Substitutions in a minibinder against an Asgard Roadblock/LAMTOR2 protein

The target is a Roadblock/LAMTOR2 domain-containing protein from the Asgard archaea, possibly just one domain of it. The binder is a helical minibinder of 89 residues.

Target sequence: MVFNKSVFLGEILRNFQAKSPTKASAIVSKEGLLIASIQDTDFNEELIAGMAADMLVLGEKTTYEILDSHPDKIIIESKKGTIILIPAGNEAVFFSVINGKNLGLVLFNMRVAAEKTKKILDGT

Starting binder sequence: NERLIFNMRLKIISRIKDRVIEDIKEIGKGVNQNSVELLYEQSLIFREKIKKSKVSEKEREEALKQLDEDIKQLAIILKIIEEIKKAKQ

In silico complex, binder last:
């Protein structure tokens, strides 16, 4: 059995993490299945994957109902860090936790990684 | 806590598999073959993690019984998707 998609998605995440200083990052399916993750701390990554999927669903509903649109990204800022979600096509979401520094760089690299993830899962 | 993590992951895998089954039944609704293949890959990887885990033998056997049924169904789904593709050529 060849695990091409799992290997490619893991590589995408590792390449992203090498370029971007994050406390945690993950690729999660839209249903909350954790596909790949890298973290410096003891986050419950499976629980976080489920919450990321729930946040995306709510973001989709909110932007559709209010703006007739879709979310480009979801950013949650707190005193202890920032959580970022970027849709990766129709099937996945790219997730990061940062300490608030380098948001621009992290966002840019997340968009690149999300586009690569979309190509694996959506075929374009 | 491995037991909690396993239960969450088992539930998610089964839920996605059930959604794919419903999607296949609906005429005109596409099924994303790449996503089903990824789920199959991830389920096989997870099966090996369960086999190597430190949970009790009873917990391991119960988890594998559920997961193996889902893996079997995913394999059948992938075969059906491939047969549909061949019929359209």

The site on the target includes a hydrophobic stretch from Leu33 to Ile35, the acidic residues Glu31, Glu45, Glu46 and Glu91, and the amino terminus, where Phe3 leads into a helix beginning with Asn4, Lys5 and Ser6. The binder meets it mainly with its first two helices. All structures and binding outcomes here are computer predictions, with nothing measured.

The first candidate changes isoleucine 12 to valine in the binder's first helix, and the predicted interaction is severely undermined. Ile12 rests against the target's Gly32 and Leu33, whereas the variant cannot be placed reliably on the target. Valine is only one carbon smaller, and there are no dependable new contacts to explain so large a loss. The starting design stays.

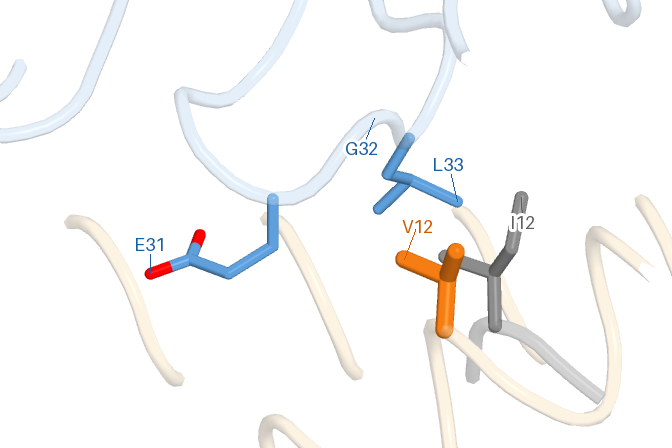
Isoleucine 12 to valine, with the old side chain in gray, the new one in orange, and the target's Glu31, Gly32 and Leu33 in blue. Dashes in these pictures mark polar contacts in a single prediction; the text counts only contacts that most of the models share.

Isoleucine 12 to valine together with lysine 49 to arginine, set against the starting design, gives stronger predicted binding. Val12 touches the target's Leu33, and Arg49, in the second helix, just reaches the target's Glu46, where the lysine had no stable partner. The arginine is all that separates this candidate from the previous one, yet its faint contact hardly explains the reversal. Both substitutions are carried forward.

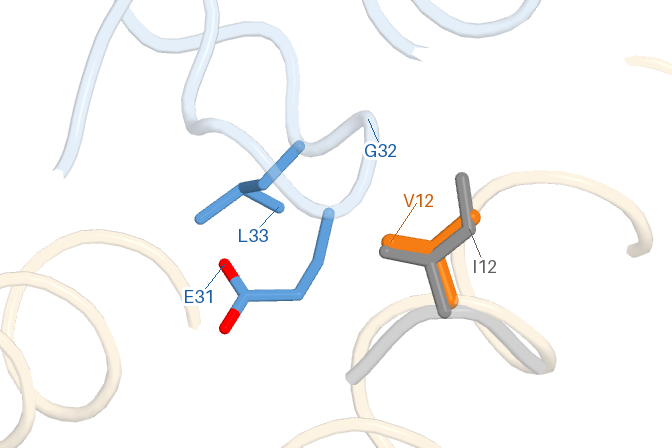
Isoleucine 12 to valine beside the target's Glu31, Gly32 and Leu33.

In comparison to the best design so far, the binder carrying arginine 9 to asparagine shows a large loss of predicted affinity. From the first helix, Arg9 forms a salt bridge with the target's Glu46 and a hydrogen bond to the backbone of its Leu34. The short, neutral asparagine keeps no lasting contact, and the binder shifts on the target, which suggests that the arginine helps hold it in position. Arg9 stays.

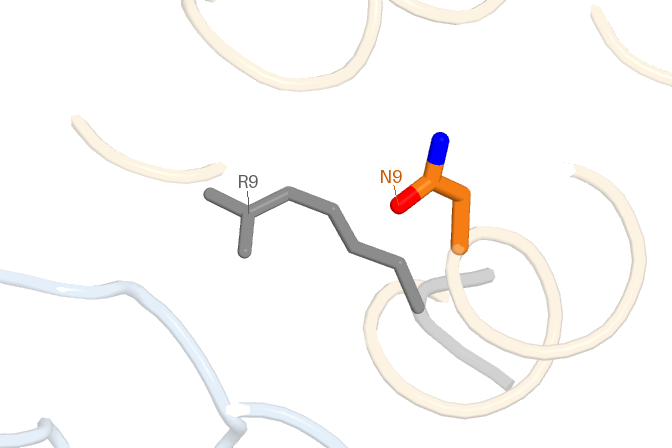
Arginine 9 to asparagine, with the old binder laid onto the new pose and no target residue near enough to draw.

The serine 35 to phenylalanine variant is predicted to bind more strongly than the best design so far. Ser35, in the second helix, hydrogen bonds to the target's Glu91, while the ring that replaces it lies against both Glu91 and the target's Ser29. The binder's Arg19 also gains a salt bridge to that glutamate, and its Arg9 and Ile16 regain contact with the target's Leu33. Broader packing seems to outweigh the lost hydrogen bond, and Phe35 is kept.

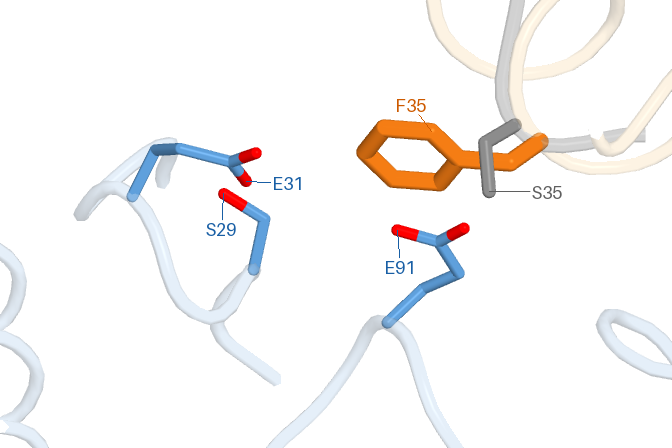
Serine 35 to phenylalanine beside the target's Ser29, Glu31 and Glu91.

Due to the substitution of glutamate 41 to glycine, the modelled interaction is greatly weakened. Glu41, in the second helix, lies against the target's Phe3 and Lys5 and hydrogen bonds to the backbone of its Asn4, Lys5 and Ser6, as well as to the Ser6 side chain. A carboxylate suits the first turn of a helix, where backbone NH groups lack partners. Glycine can offer none of these side-chain bonds and only grazes Phe3, so Glu41 is retained.

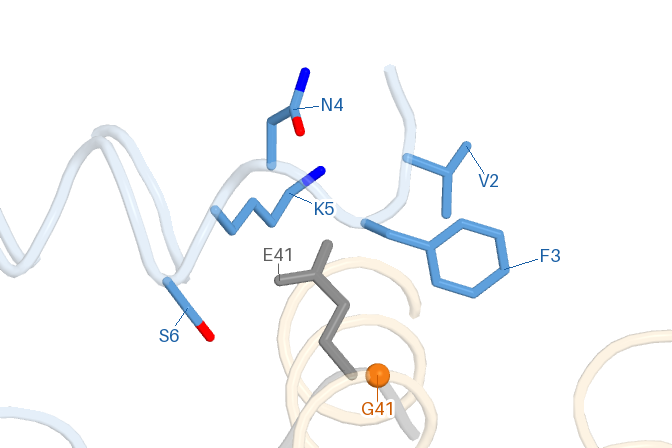
Glutamate 41 to glycine beside the target's Val2 through Ser6.

Arginine 9 to histidine with arginine 49 to lysine, versus the best design so far, gives weaker predicted binding. His9 touches the target's Leu33, Leu34 and Glu46 but makes neither the salt bridge nor the backbone hydrogen bond. Lys49 gains salt bridges to the target's Glu45 and Glu46. The losses at position 9 may outweigh that gain, though the two effects cannot be separated. Neither substitution is kept.

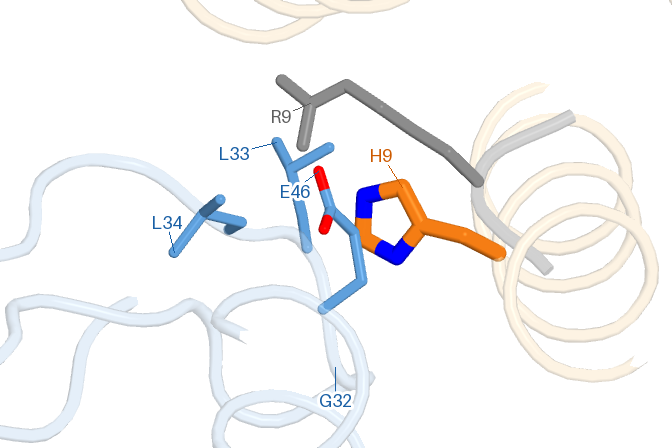
Arginine 9 to histidine beside the target's Gly32, Leu33, Leu34 and Glu46.

Compared with the best design so far, the binder carrying glycine 30 to isoleucine shows essentially no change in computed affinity. Position 30 lies in a binder loop, and neither residue holds a contact with the target. The added hydrophobic side chain apparently finds nothing there to cover, and Gly30 remains.

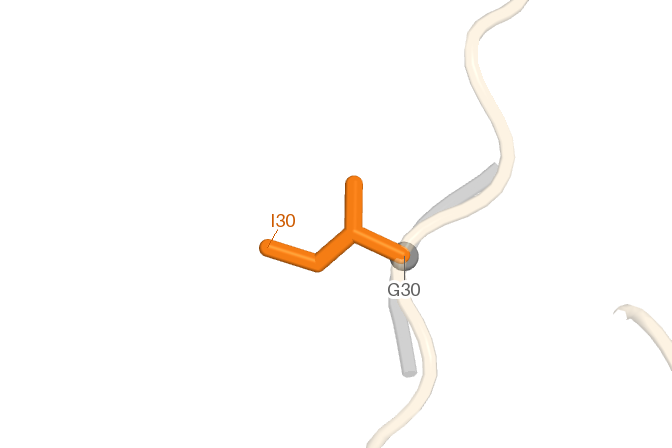
Glycine 30 to isoleucine, with no target residue near enough to draw.

The variant combining isoleucine 5 to threonine and glutamate 41 to methionine is expected to bind far more weakly than the best design so far. In the first helix, Thr5 touches the target's Glu46 as the isoleucine does. Met41, however, only brushes the target's Asn4, and the glutamate's hydrogen bonds are gone. The glycine result makes position 41 the likelier cause, although the threonine may contribute. Both are dropped.

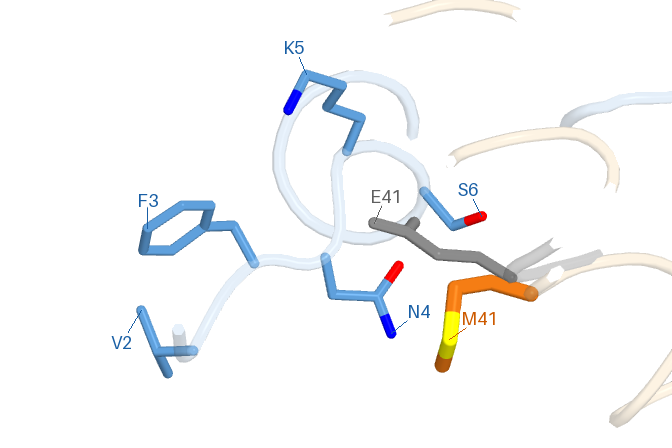
Glutamate 41 to methionine beside the target's Val2 through Ser6.

With leucine 67 changed to isoleucine, the predicted interaction is essentially undisturbed. This position is in the binder's third helix, and neither side chain engages the target. Exchanging similar hydrophobic residues here plausibly leaves the binding surface as it is. Leu67 stays.

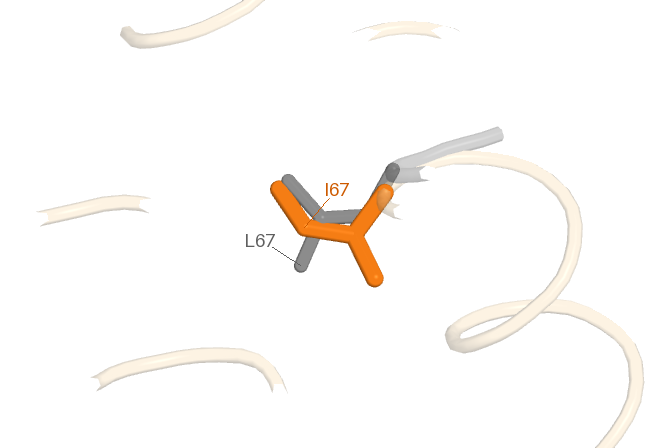
Leucine 67 to isoleucine, with no target residue close enough to show.

Glutamine 42 to proline, set against the best design so far, gives far weaker predicted binding. Gln42 hydrogen bonds to the target's Ser6 and rests on its Ile35, while the variant has no dependable placement. Proline removes the side-chain amide and lacks the backbone NH that a helix relies on, so it may also distort the second helix right beside the binder's Glu41. It is not adopted.

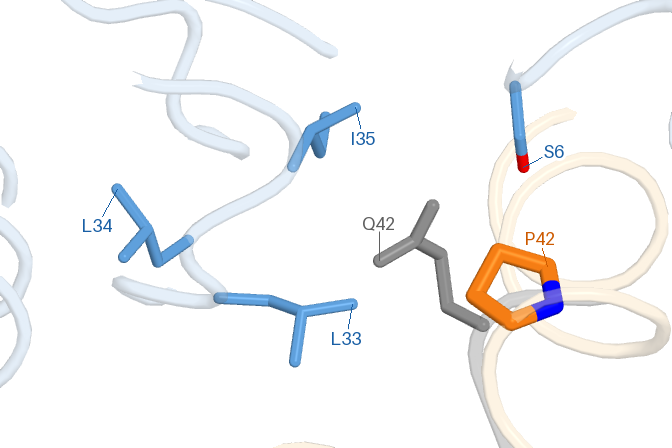
Glutamine 42 to proline, with the variant laid onto the earlier design's pose, beside the target's Ser6, Leu33, Leu34 and Ile35.

In comparison to the best design so far, the binder carrying arginine 9 to valine shows a loss of predicted affinity. Valine still touches the target's Glu46, but its small nonpolar side chain can neither pair with that charge nor bond to the target's Leu34 backbone. The binder's Arg49 picks up a salt bridge to Glu46, apparently without making up the difference. Arg9 is retained.

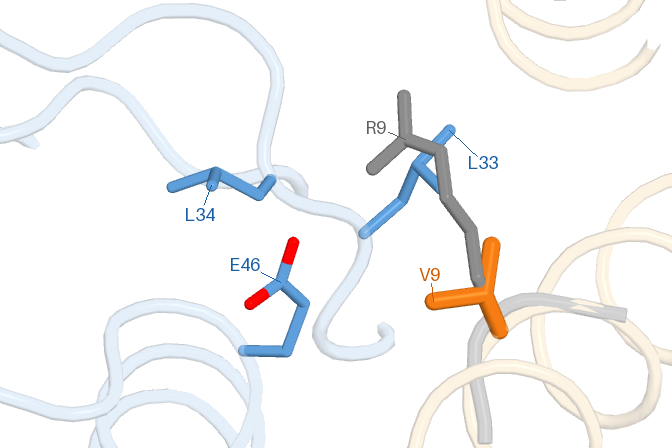
Arginine 9 to valine beside the target's Leu33, Leu34 and Glu46.

The arginine 19 to lysine variant is expected to bind about on par with the best design so far. Arg19, in the first helix, forms salt bridges with the target's Glu31 and Glu91, and lysine keeps only the one to Glu31. The bridge to Glu91 therefore seems to add little. With no clear gain, Arg19 stays.

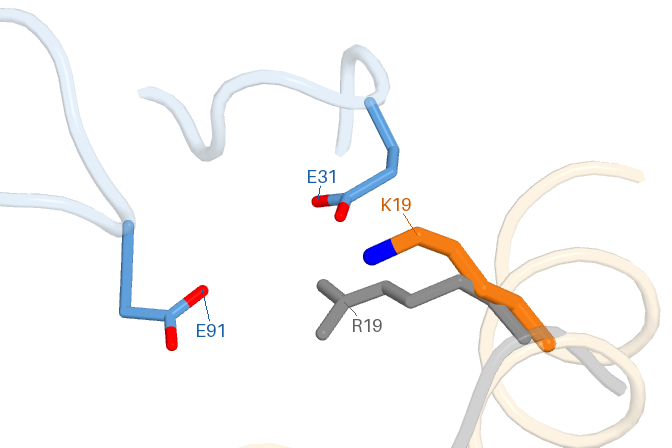
Arginine 19 to lysine beside the target's Glu31 and Glu91.

Due to the substitution of arginine 9 to tyrosine, the computed interaction is badly undermined. Tyrosine lies against the target's Leu33, Leu34 and Glu46 and preserves the hydrogen bond to the Leu34 backbone, but the salt bridge is lost. Nearby, the binder's Ile5 and Val12 lose contact with the target's Glu46 and Leu33, respectively. Valine at position 9 also lacks the charge and costs less, so the bulky ring may be unsettling its neighbors. The tyrosine is discarded.

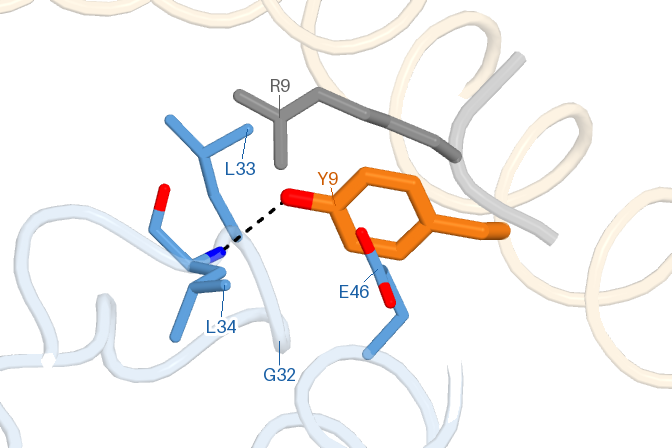
Arginine 9 to tyrosine beside the target's Gly32, Leu33, Leu34 and Glu46.

Arginine 9 to lysine, versus the best design so far, gives weaker modelled binding. Lysine keeps the salt bridge to the target's Glu46 and the contact with its Leu33, but misses the Leu34 backbone. Charge alone thus appears insufficient. Arginine's branched guanidinium group can serve two partners at once, and no replacement tried here makes both polar contacts. Arg9 stays.

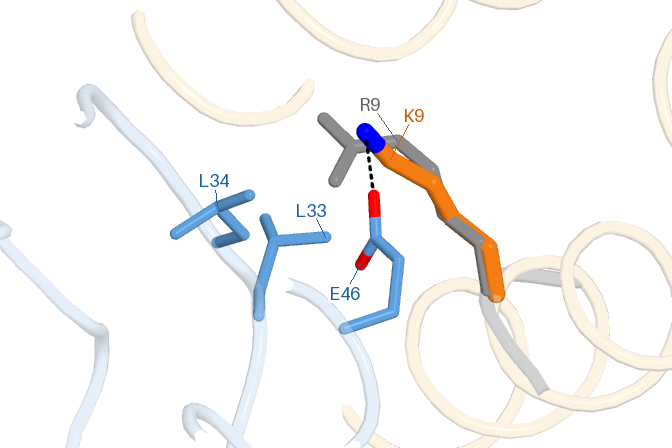
Arginine 9 to lysine beside the target's Leu33, Leu34 and Glu46.

Compared with the best design so far, the binder carrying leucine 39 to phenylalanine and glutamate 41 to phenylalanine shows a large loss of predicted affinity. In the second helix, Leu39 only skims the target's Leu33, while Glu41 caps the target's first helix. The variant cannot be placed with confidence. Loss of the carboxylate is a likely cause, but crowding by either ring could contribute, and neither is kept.

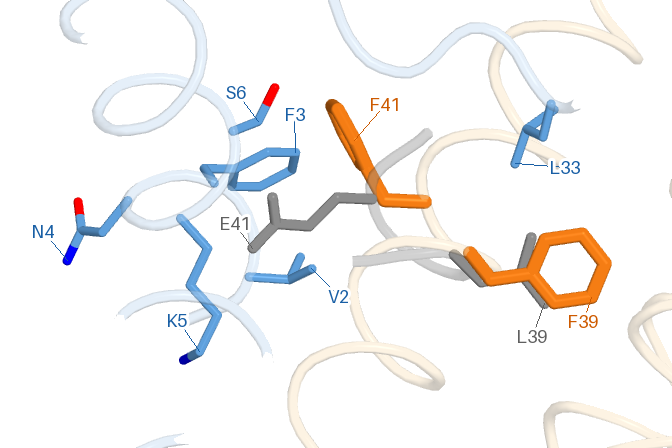
Leucine 39 to phenylalanine and glutamate 41 to phenylalanine beside the target's Val2 through Ser6 and Leu33.

The isoleucine 5 to lysine variant is predicted to show stronger binding than the best design so far. Ile5 touches only the target's Glu46, whereas the lysine runs along its Asn44, Glu45 and Glu46 and forms a salt bridge with Glu45. A long, positive side chain probably suits this acidic patch better than a hydrophobic one. The gain comes despite some losses elsewhere, including the bridge from the binder's Arg19 to the target's Glu91, and the lysine is carried forward.

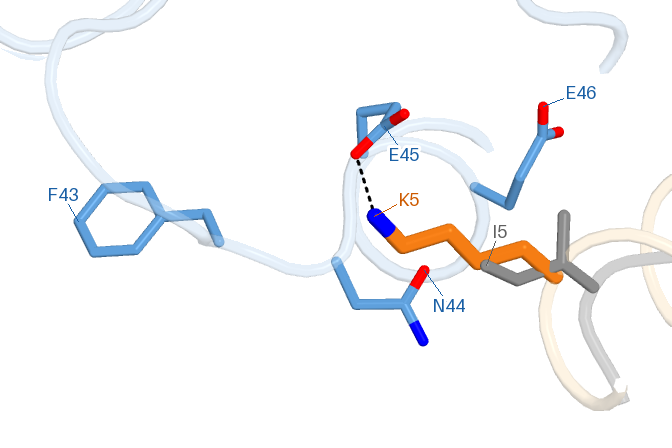
Isoleucine 5 to lysine beside the target's Phe43, Asn44, Glu45 and Glu46.

With valine 12 changed to glycine and glutamate 41 to alanine, the predicted interaction is greatly undermined. Gly12 gives up the valine's contacts with the target's Gly32 and Leu33, and Ala41 has no stable hold on the target. The binder's Lys5 also loses its salt bridge to the target's Glu45. The result fits the other losses of Glu41, though glycine may additionally loosen the binder's first helix. Both substitutions are dropped.

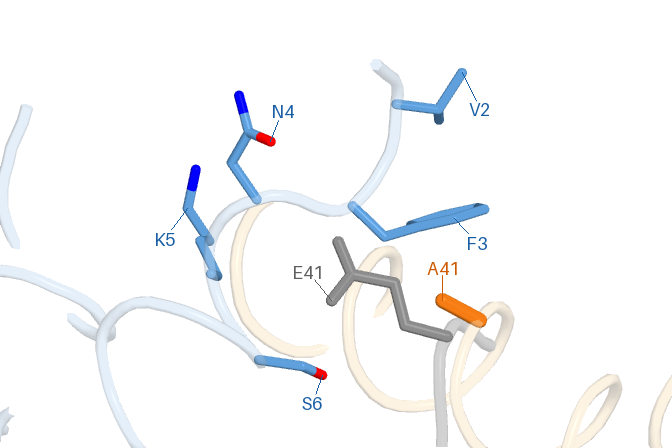
Glutamate 41 to alanine beside the target's Val2 through Ser6.

The best design overall carries isoleucine 5 to lysine, isoleucine 12 to valine, serine 35 to phenylalanine and lysine 49 to arginine. It is predicted to bind far better than the starting design, and its interface is modelled with confidence.

Final binder sequence: NERLKFNMRLKVISRIKDRVIEDIKEIGKGVNQNFVELLYEQSLIFRERIKKSKVSEKEREEALKQLDEDIKQLAIILKIIEEIKKAKQ

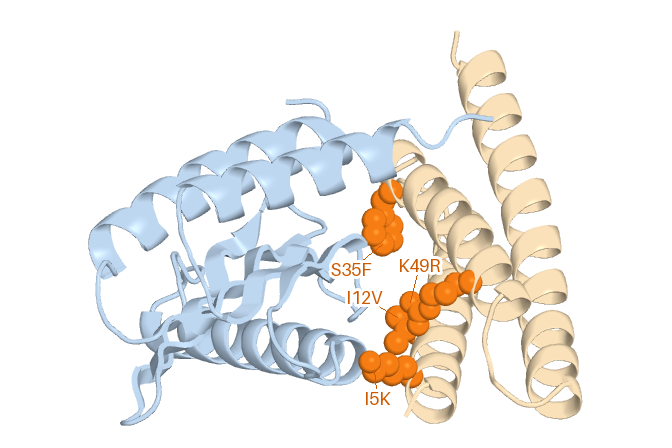
The final complex, with the target in pale blue, the binder in pale orange, and side chains that differ from the start as orange spheres.

On the binder's first helix, the predictions favor positive side chains facing the target's acids: lysine at position 5 for Glu45, arginine at 9 for both Glu46 and the Leu34 backbone, and arginine or lysine at 19 for Glu31. A hydrophobic residue at 12 covers the target's Gly32 and Leu33, although valine is supported only alongside arginine at 49. On the second helix, they favor phenylalanine at 35 against the target's Ser29 and Glu91, glutamate at 41 to cap the target's first helix, and keeping glutamine at 42 beside its Ser6. They argue against replacing Arg9, removing the carboxylate at 41 or putting proline at 42, and they show no clear benefit from the substitutions at 30 and 67, which do not engage the target.